The target is the energy transducer TonB from Chryseobacterium.

Target sequence: MKKIILFLFFTFNCWALAQNTPRYDYKPAVQSIPQEILQKLGFPDYKANIAETEPTFQGGLYIFRAAISDKFDTSAVESGSGRLSTILFFIIEKDGTISEVTTSGANGDFNKEAERTVKSIKNIWVPAKAGNKPIRYVYELPLVMNFD

Starting minibinder sequence: MSEEALAFIKKNAPNMVDYGPQRLKDGRILFYVLYVDDEGFLSQAIIEAEDEEEGEEVAELLEEALEISEEADKARGLSSSSSQ

This is the structural model for those sequences.
Amino acid sequence: MKKIILFLFFTFNCWALAQNTPRYDYKPAVQSIPQEILQKLGFPDYKANIAETEPTFQGGLYIFRAAISDKFDTSAVESGSGRLSTILFFIIEKDGTISEVTTSGANGDFNKEAERTVKSIKNIWVPAKAGNKPIRYVYELPLVMNFD
Amino acid sequence: MSEEALAFIKKNAPNMVDYGPQRLKDGRILFYVLYVDDEGFLSQAIIEAEDEEEGEEVAELLEEALEISEEADKARGLSSSSSQ
Repeated sequence: MKKIILFLFFTFNCWALAQNTPRYDYKPAVQSIPQEILQKLGFPDYKANIAETEPTFQGGLYIFRAAISDKFDTSAVESGSGRLSTILFFIIEKDGTISEVTTSGANGDFNKEAERTVKSIKNIWVPAKAGNKPIRYVYELPLVMNFD
Repeated sequence: MSEEALAFIKKNAPNMVDYGPQRLKDGRILFYVLYVDDEGFLSQAIIEAEDEEEGEEVAELLEEALEISEEADKARGLSSSSSQ
């Protein structure tokens, strides 16, 4: 009778013990999603956030960034001036829709408007995939704007 | 084969993506199994076989699970796009 080692969120141990790299490159990255962000997105435990094919926006990322710029209401950002920045984190669902949006940045008004803007973009992403299966994926998108 | 390994394979067969064996110096075999978890994210599990004979048992079950997964994809309308 053998012991099964079921290892849902401890791929680091498997990766470190094996002389061979796992078939999928499952990296605990320095730039992995912060635990606080994972919790805000509804994941109480670690997620490596991997895919065989990463999600893409139809027409390319520049189209998505242009949509953000077009829909962003600069008058909603009452506190702050000059160059403001944040990092958007959002879940791209198996059907390509965005379900949860959060941010990591210093300016609360900027963060709030960035989240609203991304949620308002109705265009469908091509979802992340593993084999033929669409999967959920957390997309990370830095956003910088100048305010005068 | 352990009850936990068999239960895992049966539960996750429709969502199985791939697997790969790693042979250890002491004769054990680790099967790295890639699958879509209950939350919809790509995840990994490890199934240990004590020797080659048990390893063949595990491999056969994982191959059957991949066939079930392919059939489940077809039933879900997911494109296989590669020739069968």

All structures and outcomes described here are computed predictions, and none has been checked by experiment.

## Round 1: position 58

The substitution p.Val58Gln, in the binder's second helix, is expected to give a much weaker binder. Val58 has no consistent contact with TonB, yet with glutamine there the complex cannot be modelled reliably. The contacts do not explain this, although a polar amide replacing a hydrophobic side chain may disturb the binder's own fold. The starting sequence remains the working design.

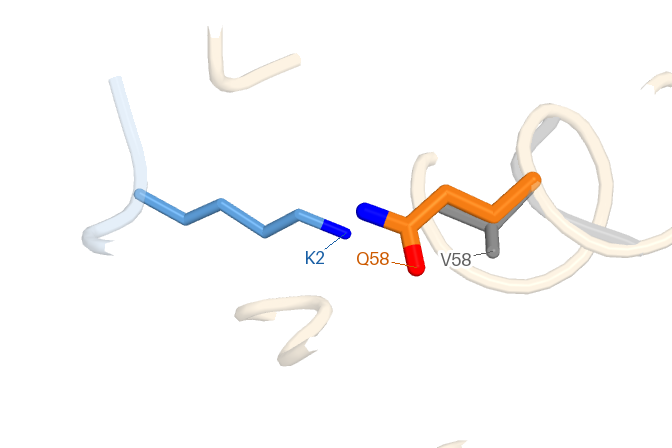
The p.Val58Gln variant overlaid on the earlier pose near target Lys2, with the old side chain in gray, the new one in orange and target residues in blue. Throughout, dashed lines are the polar contacts of just the one model drawn; the description keeps to bonds found in a majority of the models.

## Round 2: position 18

With p.Asp18Pro in its first strand, the design is expected to be a far weaker binder, and the substitution is dropped. Asp18 only grazes target Tyr24, but the proline variant has no dependable placement on TonB. Proline lacks a backbone amide hydrogen and restricts the chain's geometry, so a distorted strand is a likelier cause than the loss of that marginal contact.

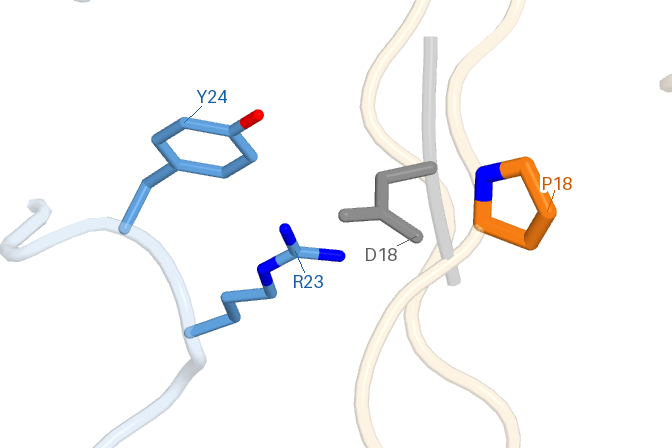
The p.Asp18Pro variant overlaid on the earlier pose, beside target Arg23 and Tyr24.

## Round 3: position 41

Introducing p.Phe41Tyr into the third strand yields what is expected to be a much weaker binder. The binder's Phe41 nestles against target Phe43, Lys47 and Arg136, whereas tyrosine leaves no convincing complex. Lysine and arginine have hydrocarbon stems beneath their charged tips, and these can line a nonpolar site. The added hydroxyl may crowd this site or become buried without a hydrogen-bond partner. Phenylalanine stays.

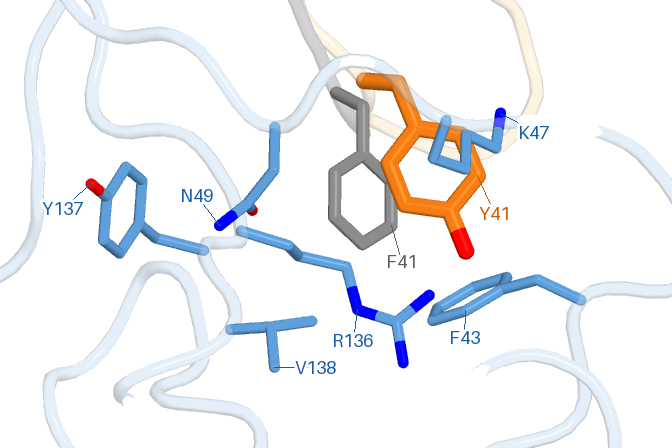
The p.Phe41Tyr variant overlaid on the earlier pose, among target Phe43, Lys47, Arg136 and their neighbors.

## Round 4: position 69

Next comes p.Ser69Trp in the second helix, and a far weaker binder is expected. Ser69 forms a hydrogen bond with target Lys133, and with tryptophan the binder's position on TonB becomes uncertain. The bulky indole probably cannot reproduce the small hydroxyl's bond and may obstruct the target loop carrying that lysine. The working design is unchanged.

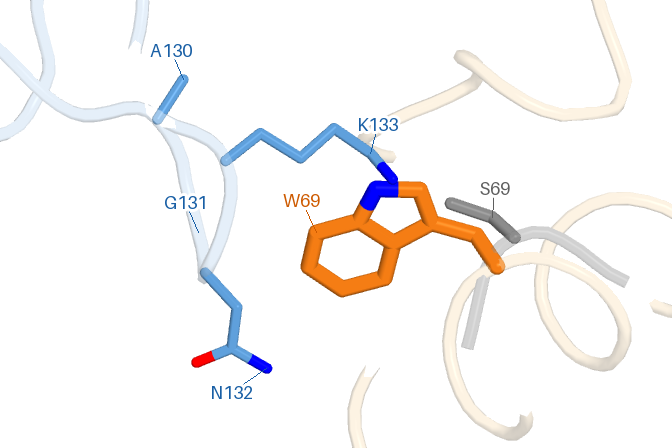
The p.Ser69Trp variant overlaid on the earlier pose, with target Ala130 through Lys133.

## Round 5: positions 1, 4 and 78

Together, p.Met1Arg, p.Glu4Arg and p.Leu78Val are expected to make a weaker binder, so none is kept. At the binder's N terminus, Arg1 brushes target Lys3, where methionine had no steady partner. In the first helix, Arg4 gives up the contact that glutamate made with target Ile4.

The binder's loop residue Leu78 rests against target Asn132 and Pro134, but the shorter valine holds neither, and the binder moves on the target. These losses plausibly outweigh the faint new contact, though no single substitution can be blamed.

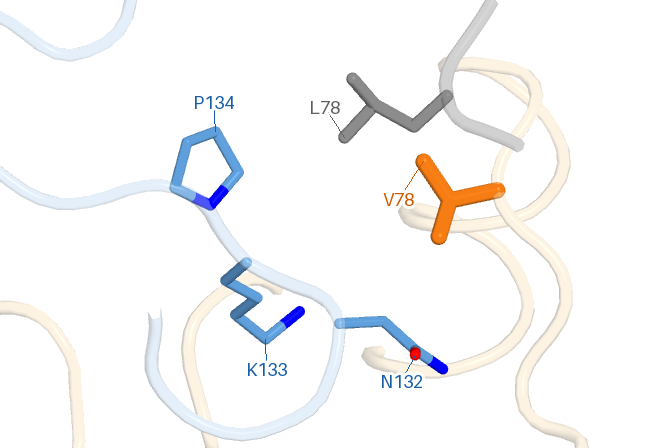
The p.Leu78Val substitution beside target Asn132, Lys133 and Pro134.

## Round 6: positions 49, 69 and 73

A variant carrying p.Ala49Tyr, p.Ser69Asp and p.Asp73Tyr is expected to be a much weaker binder and is set aside. Ala49, in the third strand, has no regular target contact. The other two sites lie in the second helix and converge on target Lys133, Ser69 through a hydrogen bond and Asp73 through a salt bridge. No reliable complex emerges after the changes. Disrupting this pair is a reasonable explanation, and a new carboxylate at position 69 does not rescue the combination.

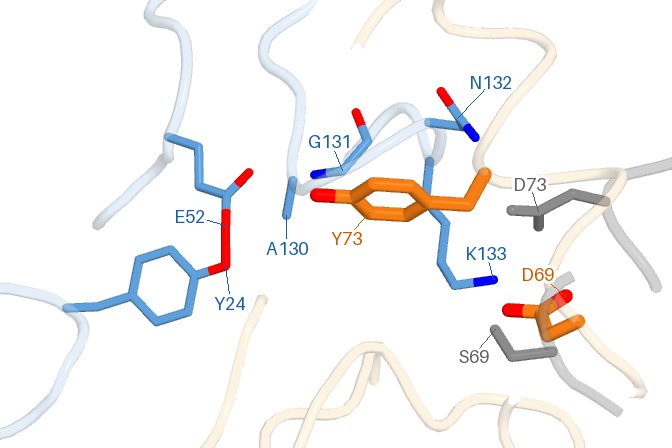
The p.Asp73Tyr and p.Ser69Asp substitutions overlaid on the earlier pose, with target Tyr24, Glu52 and Ala130 through Lys133.

## Round 7: positions 41, 50 and 73

This round combines p.Phe41Leu, p.Glu50Asp and p.Asp73Glu, and the result is expected to be a far weaker binder. Beforehand, the binder's Phe41 lies against target Phe43, Lys47 and Arg136, its loop residue Glu50 skims target Met1, and its Asp73 pairs with target Lys133. The variant cannot be placed with any certainty and is discarded. Each substitution preserves charge or hydrophobic character, which suggests that shape and reach also matter at one or more of these sites.

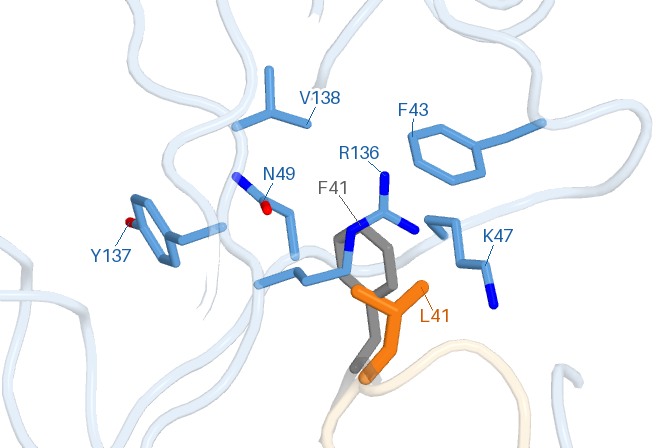
The p.Phe41Leu substitution overlaid on the earlier pose, with target residues including Phe43, Lys47 and Arg136.

## Round 8: positions 18, 40 and 80

With p.Asp18Asn, p.Gly40Asp and p.Ser80Pro, the design is expected to be a stronger binder, and it becomes the working design. Where aspartate only grazed target Tyr24, the neutral Asn18 lies against both Arg23 and Tyr24 and hydrogen-bonds to the Arg23 backbone. In the third strand, Asp40 retains glycine's backbone hydrogen bond with target Arg136, leans on that residue and adds a salt bridge to target Lys94. Pro80, in the binder's tail, is as marginal a neighbor of target Asn132 as serine was.

The binder also repositions, bringing its Tyr32 against target Tyr26, its Leu42 against target Ala51 and its Glu63 into a salt bridge with target Arg23. Positions 18 and 40 look like the main contributors, but their effects are not isolated.

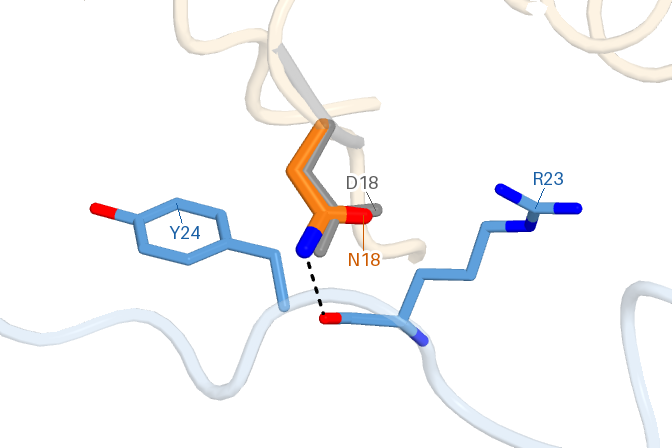
The p.Asp18Asn substitution by target Arg23 and Tyr24, with the old binder superimposed on the new pose.

## Round 9: position 73

On its own, p.Asp73Trp is expected to produce a weaker binder than the new working design. Tryptophan still touches target Lys133 from the second helix, but it cannot form aspartate's salt bridge. As the binder shifts, its Val36 loses target Lys133 and its Leu78 loses target Asn132 and Pro134. The charge pair therefore seems to help hold the binder against this whole loop, and Asp73 is retained.

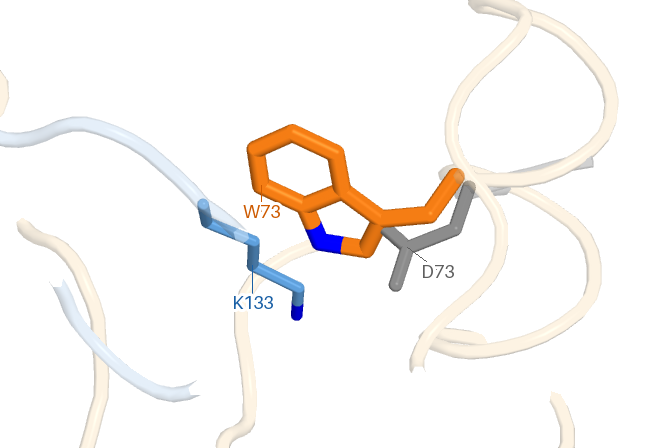
The p.Asp73Trp substitution by target Lys133, with the old binder superimposed on the new pose.

## Round 10: positions 42, 43 and 63

After p.Leu42Trp, p.Ser43Tyr and p.Glu63Tyr, a much weaker binder is expected, and the working design stands. Leu42 in the third strand contacts target Ile50, Ala51, Ala130 and Ile135, while its neighbor Ser43 has no lasting partner on TonB. Glu63 in the second helix supplies the salt bridge to target Arg23. With three large aromatic residues in their place, no trustworthy arrangement is found. Crowding along the strand and removal of the charge could both contribute.

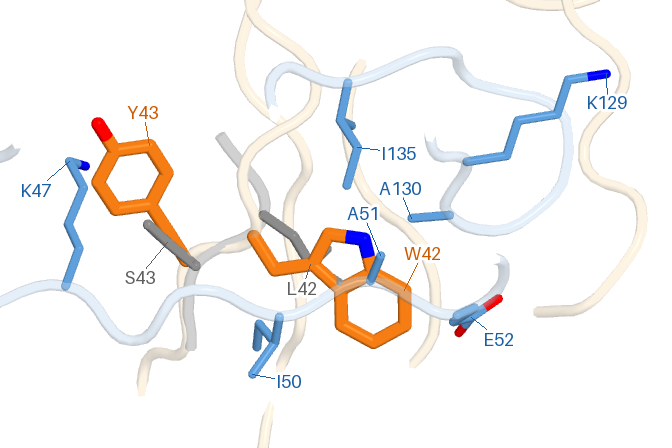
The p.Leu42Trp and p.Ser43Tyr substitutions overlaid on the earlier pose, with target residues including Ile50, Ala51, Ala130 and Ile135.

## Round 11: position 41

Here p.Phe41Leu returns alone, and the variant is expected to be a weaker binder. Leucine reaches the same target residues as phenylalanine, namely Phe43, Lys47 and Arg136, so a change of partners cannot explain the result. A flat aromatic ring probably fills the site better than a smaller, branched side chain. Taken with the tyrosine result in round 3, this points to a preference for a ring without a polar tip, and Phe41 is kept.

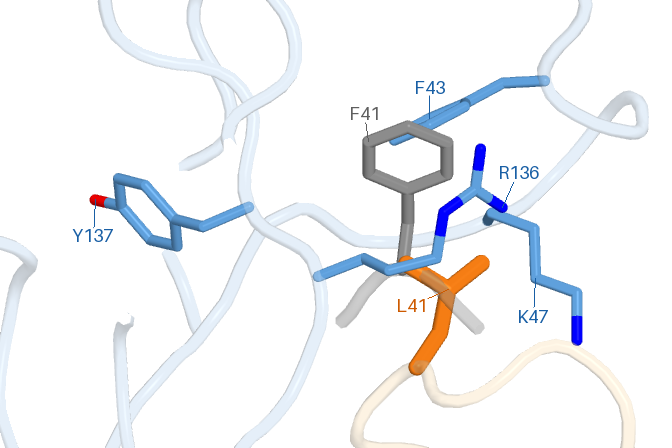
The p.Phe41Leu substitution among target Phe43, Lys47, Arg136 and Tyr137.

## Round 12: positions 17, 44 and 52

The combination of p.Val17Met, p.Gln44Thr and p.Glu52His is expected to be a weaker binder and is not carried forward. Met17 in the first strand preserves valine's contacts with target Ala130 and Lys133, and binder position 52, in the second helix, has no stable target contact in either form.

The clearer change is in the third strand, where Gln44 hydrogen-bonds to target Tyr24 and lies against Tyr26, but the shorter threonine merely brushes target Ile50. The binder moves, losing the Asn18 hydrogen bond and Glu63 salt bridge to target Arg23, along with the contact from its Tyr32 to target Tyr26. Glutamine's reach may support this patch, although the other substitutions could share responsibility.

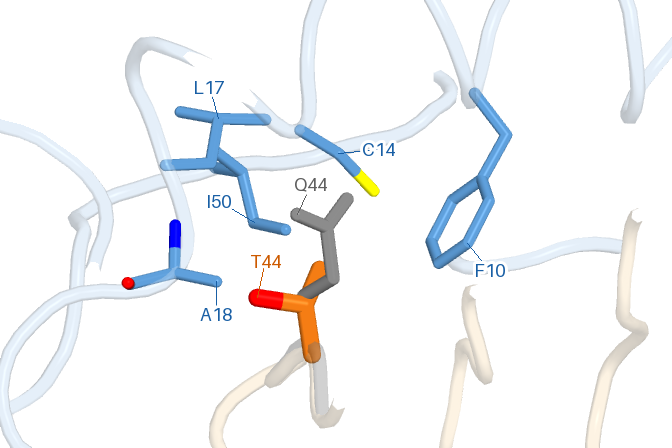
The p.Gln44Thr substitution with target Phe10, Cys14, Leu17, Ala18 and Ile50, the old binder superimposed on the new pose.

## Round 13: position 39

The loop substitution p.Glu39Asp is expected to give a stronger binder and joins the working design. Glu39 had a salt bridge to target Lys47 at the start, but since round 8 it has held only a backbone hydrogen bond to target Arg136. Aspartate keeps that bond, restores the salt bridge and settles against target Phe43 and Lys47.

Being one methylene shorter, it may present the same charge at a more suitable distance. The accompanying movement costs the binder's Asn18 its hydrogen bond to the backbone of target Arg23.

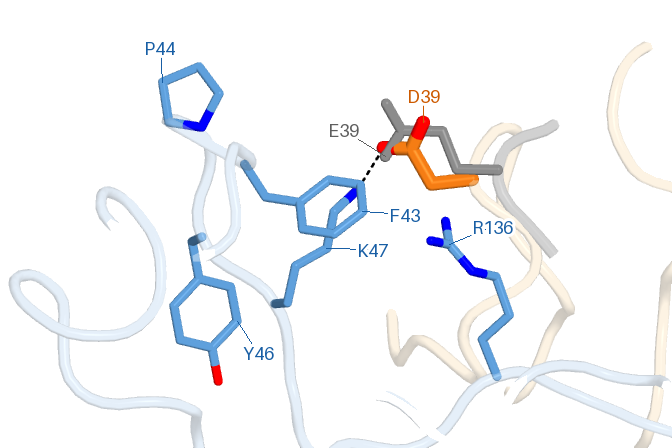
The p.Glu39Asp substitution with target Phe43, Pro44, Tyr46, Lys47 and Arg136.

## Round 14: position 42

With p.Leu42Gly in the third strand, a stronger binder is expected, and the substitution is adopted. Leucine's contacts with target Ile50, Ala51, Ala130 and Ile135 give way to a hydrogen bond between the backbones of binder Gly42 and target Ile50. The binder resettles, and Leu34 in its second strand gains contacts with target Ile50 and Glu52.

Removing the side chain probably lets the two backbones approach each other. Even a residue with several hydrophobic partners can stand in the way of a closer fit.

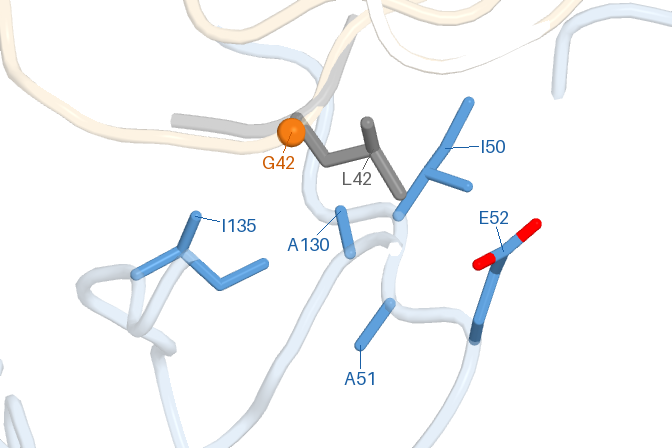
The p.Leu42Gly substitution with target Ile50, Ala51, Glu52, Ala130 and Ile135.

## Round 15: position 83

Near the C terminus, p.Ser83Asn is expected to leave the binder about as strong as before, so the working design keeps serine. Neither residue engages TonB consistently. The modelled placement does change: binder Asn18 trades target Tyr24 for Tyr26, while binder Tyr19 comes to rest on target Tyr24 and pairs its backbone with that of target Asp25. These may simply be comparable ways of holding the same loop.

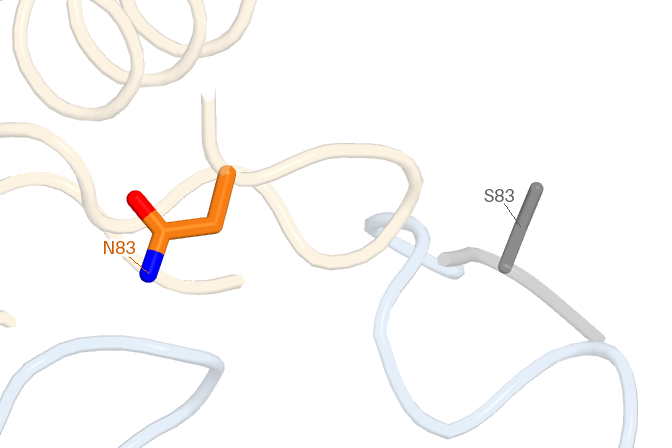
The p.Ser83Asn substitution, with the old binder superimposed on the new pose and no target residue near enough to draw.

## Round 16: positions 39, 40 and 44

Applying p.Asp39Thr, p.Asp40Tyr and p.Gln44Ile gives what is expected to be a much weaker binder, and all three are rejected. The binder's Asp39 and Asp40 form salt bridges with target Lys47 and Lys94, respectively, and its Gln44 now hydrogen-bonds to the backbone of target Lys27. The variant has no credible docked arrangement. Losing both negative charges and the glutamine amide is a likely cause, though their shares cannot be separated.

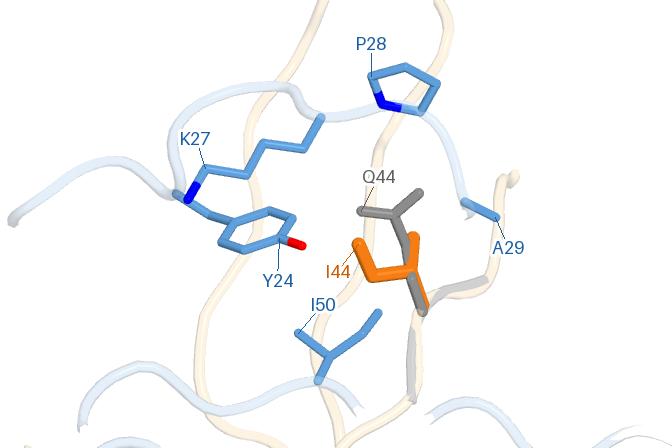
The p.Gln44Ile substitution overlaid on the earlier pose, with target Tyr24, Lys27, Pro28, Ala29 and Ile50.

## What TonB wants from a binder

The best design overall is the working design from round 14, which carries p.Asp18Asn, p.Glu39Asp, p.Gly40Asp, p.Leu42Gly and p.Ser80Pro. It is expected to be a much stronger binder than the starting sequence, and its interface is predicted with confidence.

Final sequence: MSEEALAFIKKNAPNMVNYGPQRLKDGRILFYVLYVDDDDFGSQAIIEAEDEEEGEEVAELLEEALEISEEADKARGLSPSSSQ

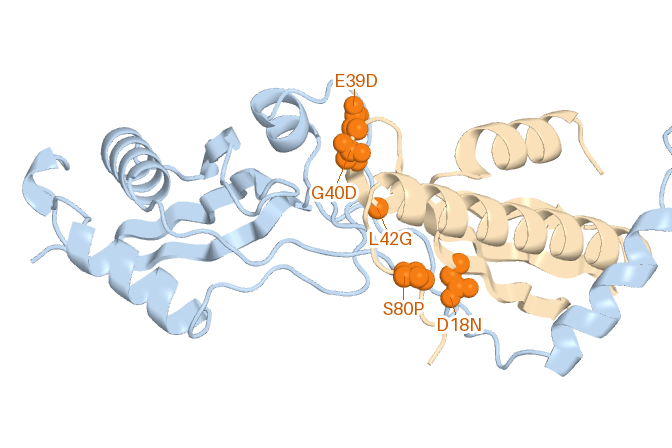
The whole final complex, with TonB in pale blue, the binder in pale orange and the side chains that differ from the start as orange spheres.

The predictions favor an interface centered on binder positions 39 to 42. Short acidic side chains at 39 and 40 meet target Lys47 and Lys94, while backbone hydrogen bonds tie this stretch to target Arg136. Phenylalanine is preferred to leucine or tyrosine at 41, in the site formed by target Phe43, Lys47 and Arg136 through Val138. Glycine at 42 appears to leave room for backbone pairing with target Ile50, supported by the binder's hydrophobic Leu34.

Around target Lys133, the favored arrangement is a small hydroxyl at binder position 69 and aspartate at 73, with nonpolar Val17 and Val36 alongside and Leu78 reaching target Pro134. The target loop from Arg23 to Lys27 is met by the binder's amides Asn18 and Gln44, the backbone of Tyr19 and the ring of Tyr32, though none of these choices is tested in isolation.

The predictions argue against proline at binder position 18, tryptophan at 69 or 73, and glutamine at 58, even though that site makes no steady contact with TonB. More tentatively, because the evidence comes from combined substitutions, they disfavor adding bulk at 42 and 43, shortening the side chains at 44 or 78, and removing the negative charges at 39 and 40.